# Side-chain replacements in a minibinder for a KEOPS complex subunit

The target is a KEOPS complex subunit from Pyrodictiaceae.

Target sequence: MVNSLLARIKVAVRVKGLNEKALAIVEALKPDDKTAPSWLHVVERIEGGDLVLEVEAPLERLGSVRNTVNEILEFLYASLKTIEAIGRESEKKQ

Starting minibinder: LRSLRVRIERREEDDDGRVRATAEIDFPVDDASIRIEIEVENPPESAIEEVVATFVLLAALAFAR

Here is the predicted structure of the unmutated complex.
Amino acid sequence: MVNSLLARIKVAVRVKGLNEKALAIVEALKPDDKTAPSWLHVVERIEGGDLVLEVEAPLERLGSVRNTVNEILEFLYASLKTIEAIGRESEKKQ
Amino acid sequence: LRSLRVRIERREEDDDGRVRATAEIDFPVDDASIRIEIEVENPPESAIEEVVATFVLLAALAFAR
Repeated sequence: MVNSLLARIKVAVRVKGLNEKALAIVEALKPDDKTAPSWLHVVERIEGGDLVLEVEAPLERLGSVRNTVNEILEFLYASLKTIEAIGRESEKKQ
Repeated sequence: LRSLRVRIERREEDDDGRVRATAEIDFPVDDASIRIEIEVENPPESAIEEVVATFVLLAALAFAR
């Protein structure tokens, strides 16, 4: 018997070691002009200096979850590079 | 080189048939690292292989960066 329509998948992406930088990334990620499907739940939070992003959906949407997580990873990579560069500039100037 | 550790745990005796797969990817972007954890509730018998395949793909994409 297959009950795949009742199964859910939850993917948590944790970025460790951000500390004060986590807030800036969360603010940049908040999509006020992004519209997610009703079946896709994305939550951002900060836990003890770590940034946690959770994507939850019905398991039948596994491909969409994969794509969403990949987009999150691309965003995180770019954001971390940008924030690191800004931090170095601040230490040198002003 | 980046390091990748993958662990798949079946929690059938403690949970309602949950399958947990964890990849810890030491994916250094400067001083940070990224960890991905996947959990599936009430998976049908065939879904575990698809979840694992998805997890491997995500890890491979992370390594491509």

All structures and effects described here come from computational prediction, and no binding has been measured.

## The binder's helix and loops

The first trial, L58→N in the binder's helix, is predicted to be neutral. Leucine rests against R66 and V69 of a target helix. Asparagine keeps R66, adds a hydrogen bond to its backbone and touches target N70 instead of V69. The polar contact may offset the lost hydrophobic one. The starting design remains the baseline, the best design so far.

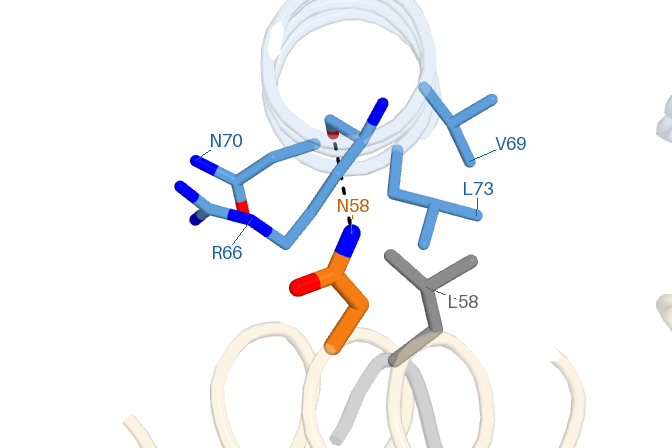
L58→N beside target R66, V69, N70 and L73, with the old side chain gray, the new one orange and target residues blue. Each close-up shows one of several predicted models, with close polar atoms joined by dashes; the text counts only contacts that most of the models share.

R65→W, at the binder's C terminus, leaves computed binding about the same. Arginine forms a salt bridge with target E74 and lies against Y77, whereas tryptophan lies against target L73 and Y77. The salt bridge seems replaceable by nonpolar contact, but the replacement is not kept.

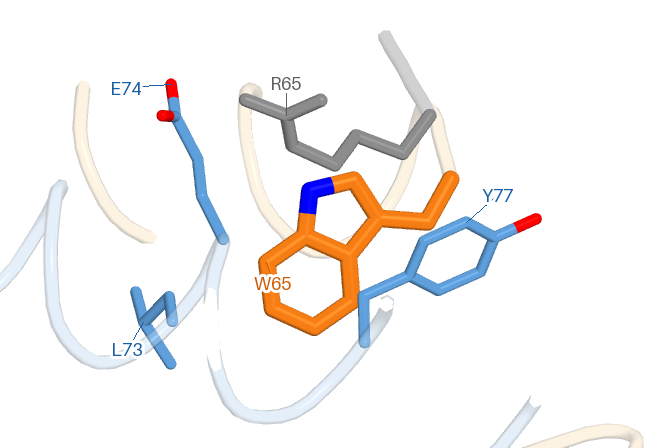
R65→W with target L73, E74 and Y77.

D31→E, in a binder loop, is predicted to be neutral and is set aside. Both acids only graze target K16, so the extra methylene brings no new interaction.

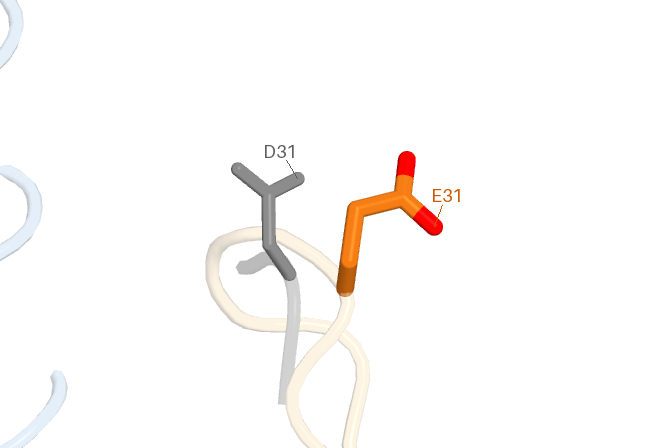
D31→E, with no target residue near enough to draw.

## The pairing strand and its neighbors

E37→D makes no appreciable difference to computed binding, and the baseline stands. This position lies in the binder's fourth strand, which pairs with a target strand. Either acid makes the same backbone hydrogen bond to target A12, a bond that does not need a long side chain.

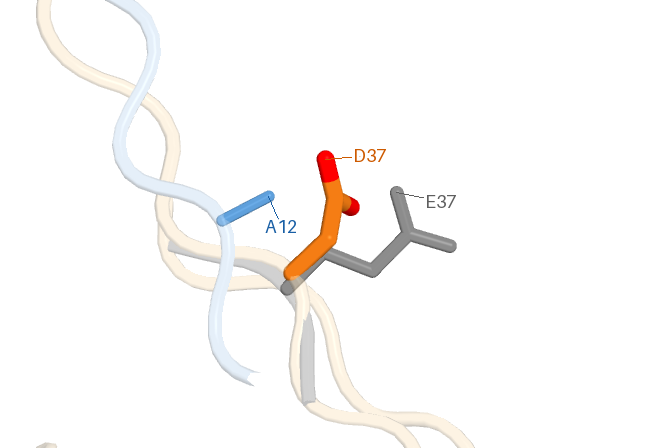
E37→D opposite target A12.

The next trial combines D31→S, S33→A and L57→F, which together are predicted to be neutral. S31 gains a hydrogen bond to target E84, and A33 keeps the strand's backbone bond to target K16 while also packing against it. In the binder's helix, F57 loses leucine's contact with target R66. Gains and losses may cancel, and none of the three is kept.

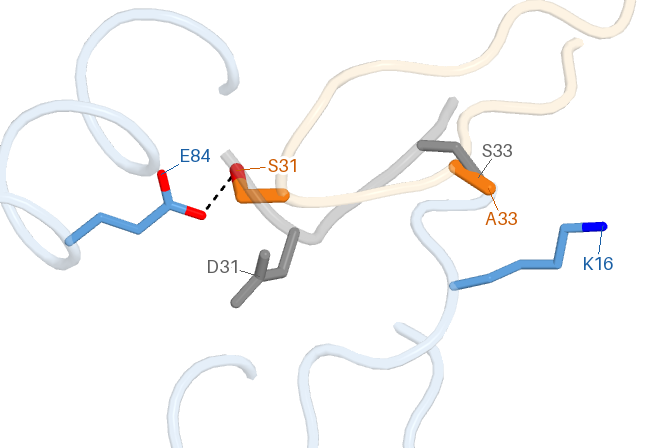
S33→A and D31→S with target K16 and E84.

E37→R is predicted to improve binding. The backbone bond to target A12 is unchanged, and arginine adds no steady contact of its own. Elsewhere, binder P44, V51 and F55 gain contacts with target L59, L62 and V11 respectively, while binder E50 and T54 lose L62. Similar shifts accompany the neutral L58→N, so the contacts do not explain the gain. R37 enters the baseline.

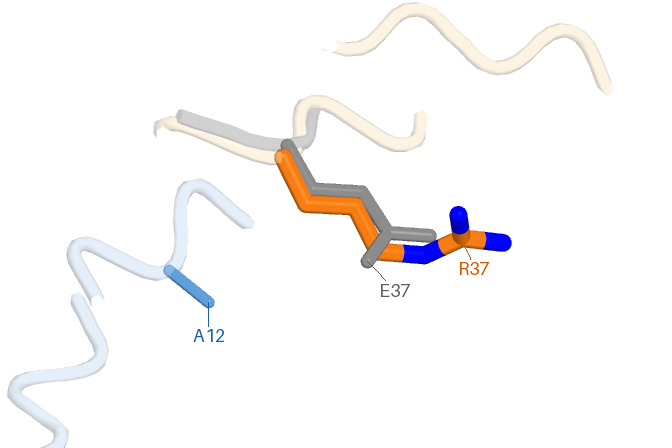
E37→R opposite target A12.

Made together, V51→Q, F55→M and R65→W are predicted to impair binding, and are dropped. In the baseline helix, V51 touches target I9 and L62, and F55 sits among target V11, L62, R66 and V69. Neither Q51 nor M55 holds a steady contact, and W65 exchanges the salt bridge with target E74 for packing on Y77. Since R65→W alone is neutral in the starting design, lost hydrophobic packing in the helix is the likelier cause, though the two helix replacements cannot be separated.

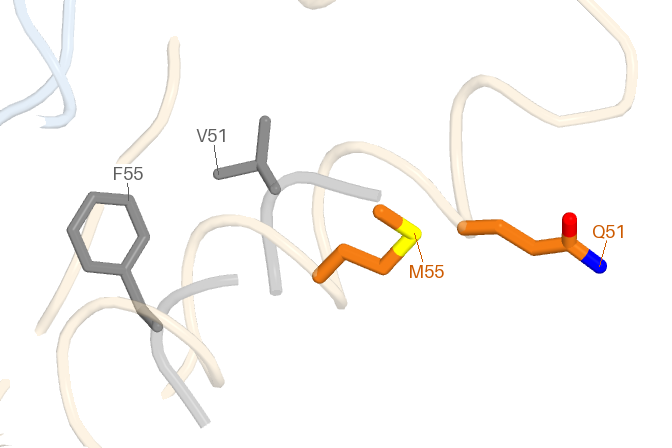
F55→M and V51→Q, with the old binder laid onto the new pose and no target residue near enough to draw.

## The strand opposite target R8 to K10

With E41→W, computed binding holds level. Tryptophan preserves the backbone bond to target R8 and adds packing against target R8 and K10. Covering these long, flexible side chains apparently yields little, and the baseline keeps E41.

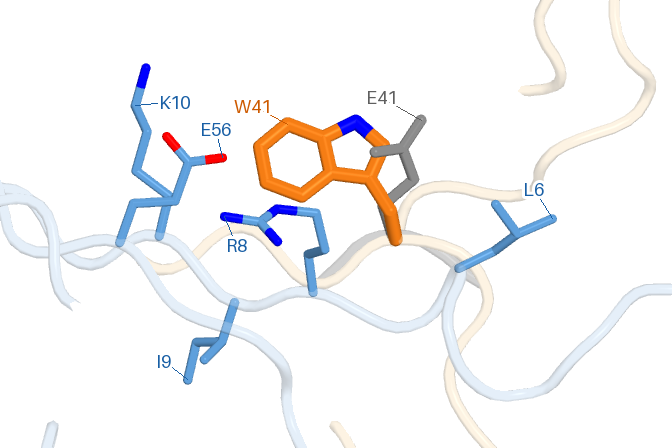
E41→W with target L6, R8, I9, K10 and E56.

V40→L is predicted to be beneficial. Both residues pack against target I9, while binder I38 loses its contact with I9 and binder P44 loses target L59. Leucine's longer hydrophobic side chain may fill the space by I9 better, although no new contact appears to confirm this. L40 joins R37 in the baseline.

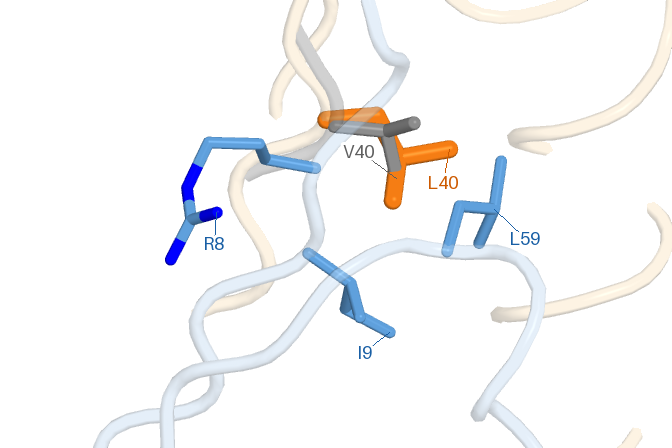
V40→L with target R8, I9 and L59.

E39→Q is predicted to be neutral and is not adopted. The backbone bond to target K10 persists, and the negative charge seems dispensable even opposite a lysine.

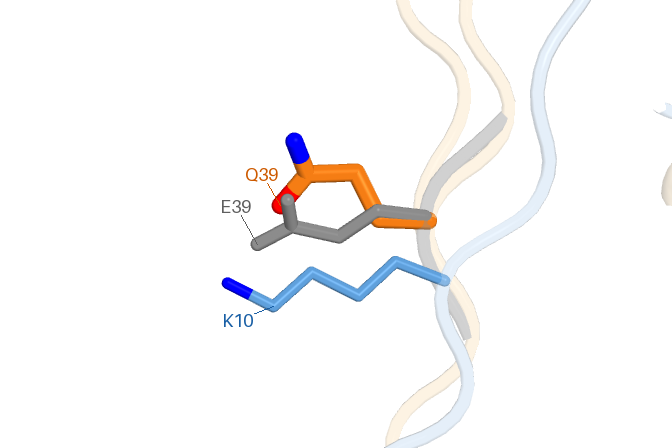
E39→Q opposite target K10.

E39→D leaves computed binding essentially unchanged too. The shorter acid makes the same bond to target K10, which suggests that this position contributes mainly through its backbone. E39 stays.

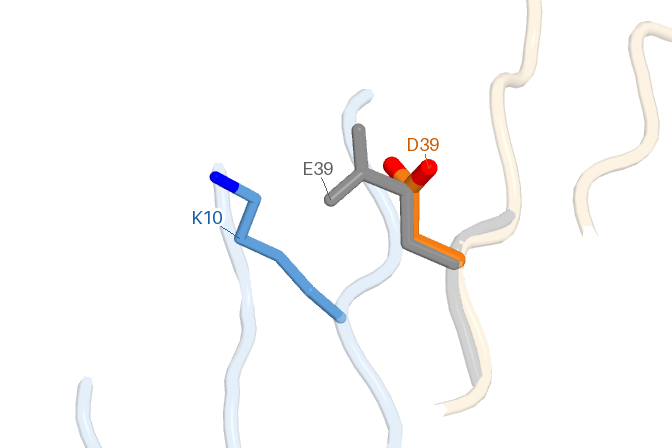
E39→D opposite target K10.

With D31→Y, E41→T and R65→I together, computed binding goes up. T41 retains the backbone bond to target R8. Position 31 has no steady target contact before or after, and I65 gives up arginine's packing on target Y77. Binder S33 gains contact with target K16, while binder V29 loses target L80 and binder D30 loses its salt bridge with target K81. Threonine's preference for strands could help, but the contacts offer no clear explanation and no single replacement can be credited. All three pass into the baseline.

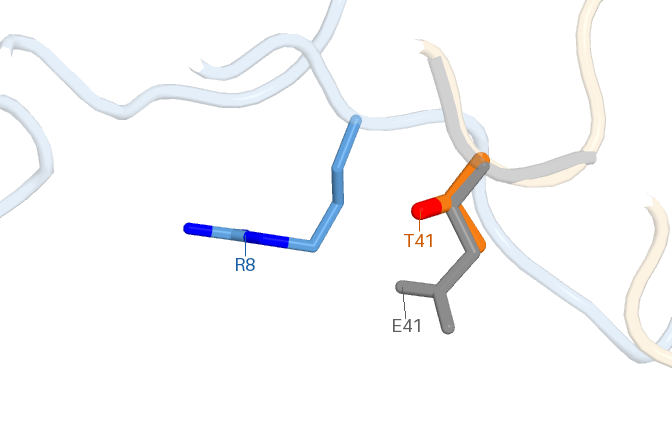
E41→T opposite target R8.

L40→F is predicted to be deleterious. Where leucine packs against target I9, phenylalanine only brushes R8 and I9. Binder Y31 picks up target L80 and K81 and binder I38 regains I9, but the salt bridge from binder D26 to target K16 disappears. Taken with V40→L, this suggests a site that suits leucine's shape better than either a smaller valine or a rigid ring. L40 is retained.

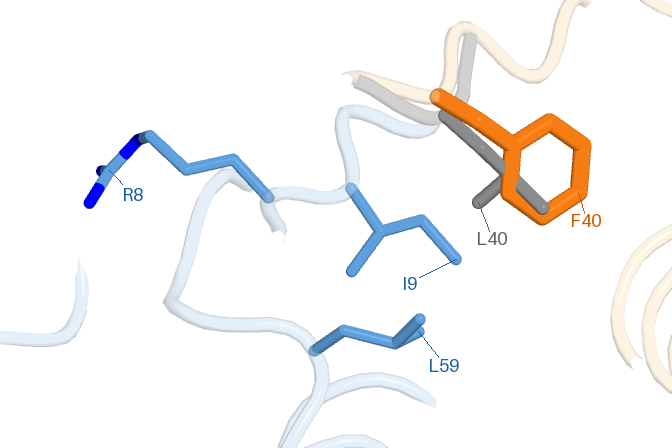
L40→F with target R8, I9 and L59.

## The loops and the middle of the interface

The loop replacement D30→E is predicted to be neutral and is not kept. Either acid sits near the like charge of target E84, so lengthening the side chain leaves that potential repulsion in place.

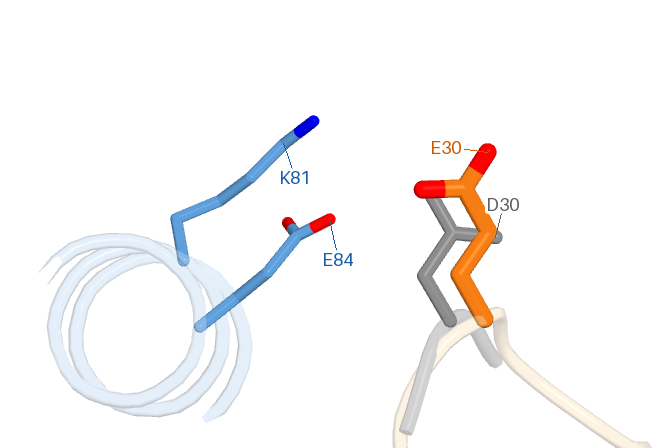
D30→E near target K81 and E84.

The combination of I34→A, L40→A and F63→N is predicted to impair binding severely. In the strand, I34 and L40 pack against target V15 and I9 respectively, which the alanines hardly reach. In the helix, F63 lies against target L73 and Y77, whereas asparagine makes no steady contact. Binder I36 also loses target L73. Removing three large hydrophobic side chains plausibly accounts for the drop, though their shares are unknown. The baseline is unchanged.

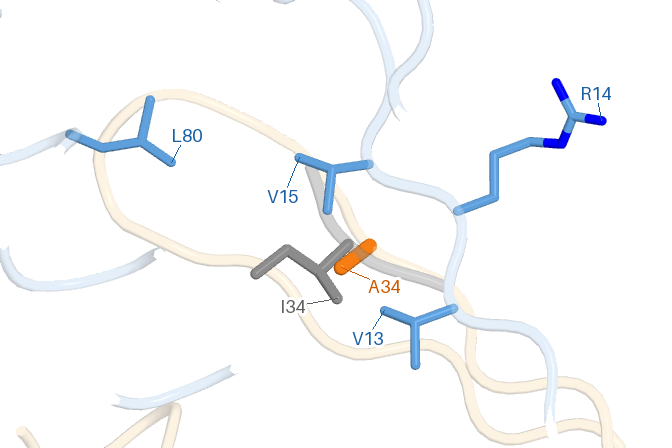
I34→A with target V13, R14, V15 and L80.

Computed binding goes down sharply with D16→N, R35→K and I36→L, which are discarded. Binder position 16 is in a loop and has no steady target contact in either form. K35 keeps the backbone bond to target R14 and avoids arginine's closeness to the like-charged target K16. L36 packs against V13 in the target strand, where isoleucine reaches L73 in the target helix. The salt bridge from binder D26 to target K16 is lost as well. The shift at position 36 is a possible cause, but it is not isolated.

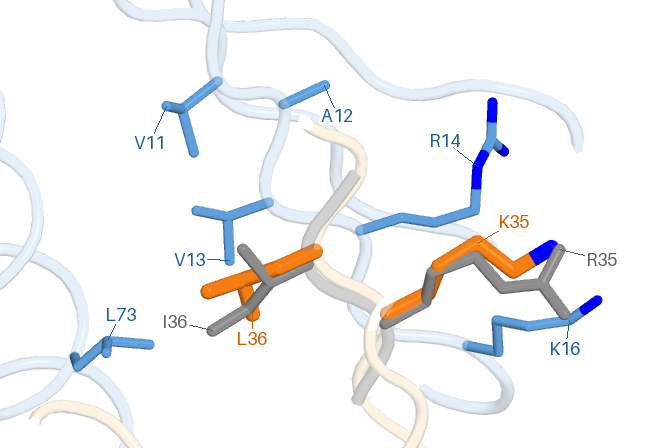
R35→K and I36→L with target V11, A12, V13, R14, K16 and L73.

R37→M is predicted to impair binding, so arginine stays. The backbone bond to target A12 survives, as it does with glutamate and aspartate. Binder D26 loses its salt bridge with target K16, while binder R35 gains packing on K16 and binder Y31 on target L80. The position's own contacts again leave the preference for arginine unexplained.

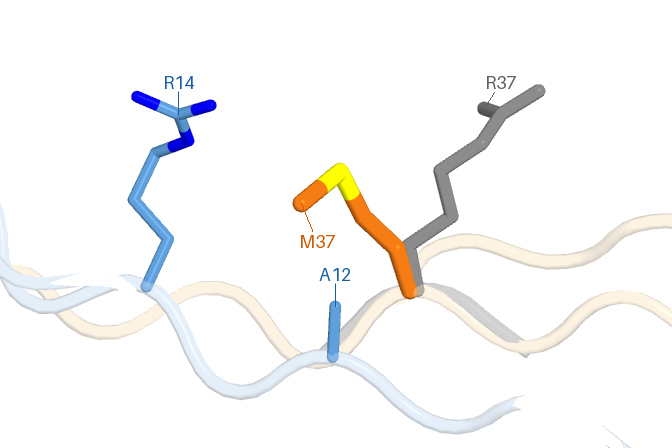
R37→M with target A12 and R14.

Together, D16→Q, I36→L and L58→F are predicted to be strongly deleterious, and are not kept. Q16 makes no steady target contact, and F58 touches target R66 and N70 just as leucine does. L36 again trades target L73 for V13, while binder A62 loses L73 and binder D26 loses target K16. Both trials containing I36→L fare very poorly, which suggests that isoleucine's branching matters here. Both also remove binder D16, however, so an indirect effect of that loop cannot be excluded.

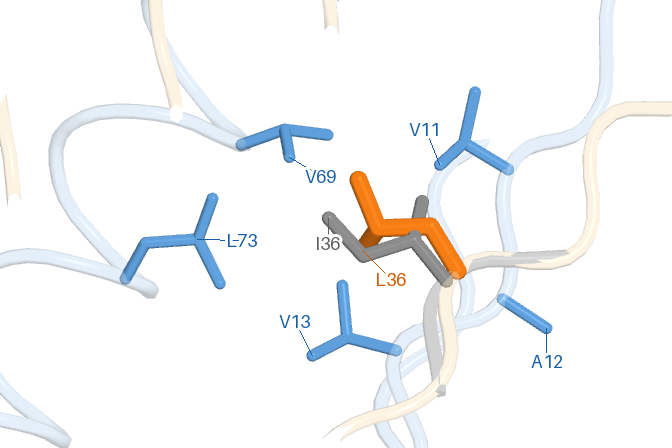
I36→L with target V11, A12, V13, V69 and L73.

## The interface as a whole

The best design carries D31→Y, E37→R, V40→L, E41→T and R65→I. Its predicted binding is far better than that of the starting design, and its interface is modelled with confidence.

Final minibinder: LRSLRVRIERREEDDDGRVRATAEIDFPVDYASIRIRIELTNPPESAIEEVVATFVLLAALAFAI

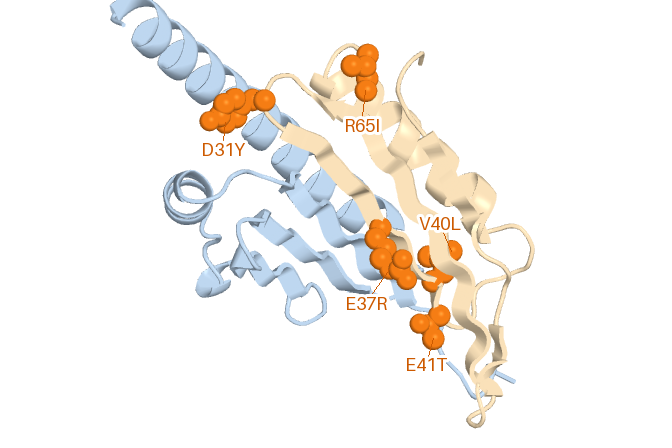
The final complex, with the target pale blue, the binder pale orange and the side chains that differ from the start as orange spheres.

The predictions favor a binder strand whose positions 33, 35, 37, 39 and 41 pair through the backbone with target K16, R14, A12, K10 and R8. Positions 39 and 41 tolerate several side chains, while arginine is the best of those tried at 37. The intervening positions call for aliphatic side chains: I34 against target V15, I36 against L73, I38 against V11 and L40 against I9. Leucine at 40 is the best-supported packing choice, outperforming both valine and phenylalanine.

In the binder's helix, the predictions favor keeping hydrophobic V51, F55 against target V11, R66 and V69, and F63 against target L73 and Y77, although this evidence comes from combined replacements. Position 58 accepts asparagine, and the salt bridge from binder R65 to target E74 appears optional. The one from binder D26 to target K16 may be worth preserving, since it vanishes in several poorer designs.

The predictions argue against methionine at 37, phenylalanine at 40 and trimming several hydrophobic contacts at once. Less certainly, they also argue against leucine at 36 and the loss of binder D16.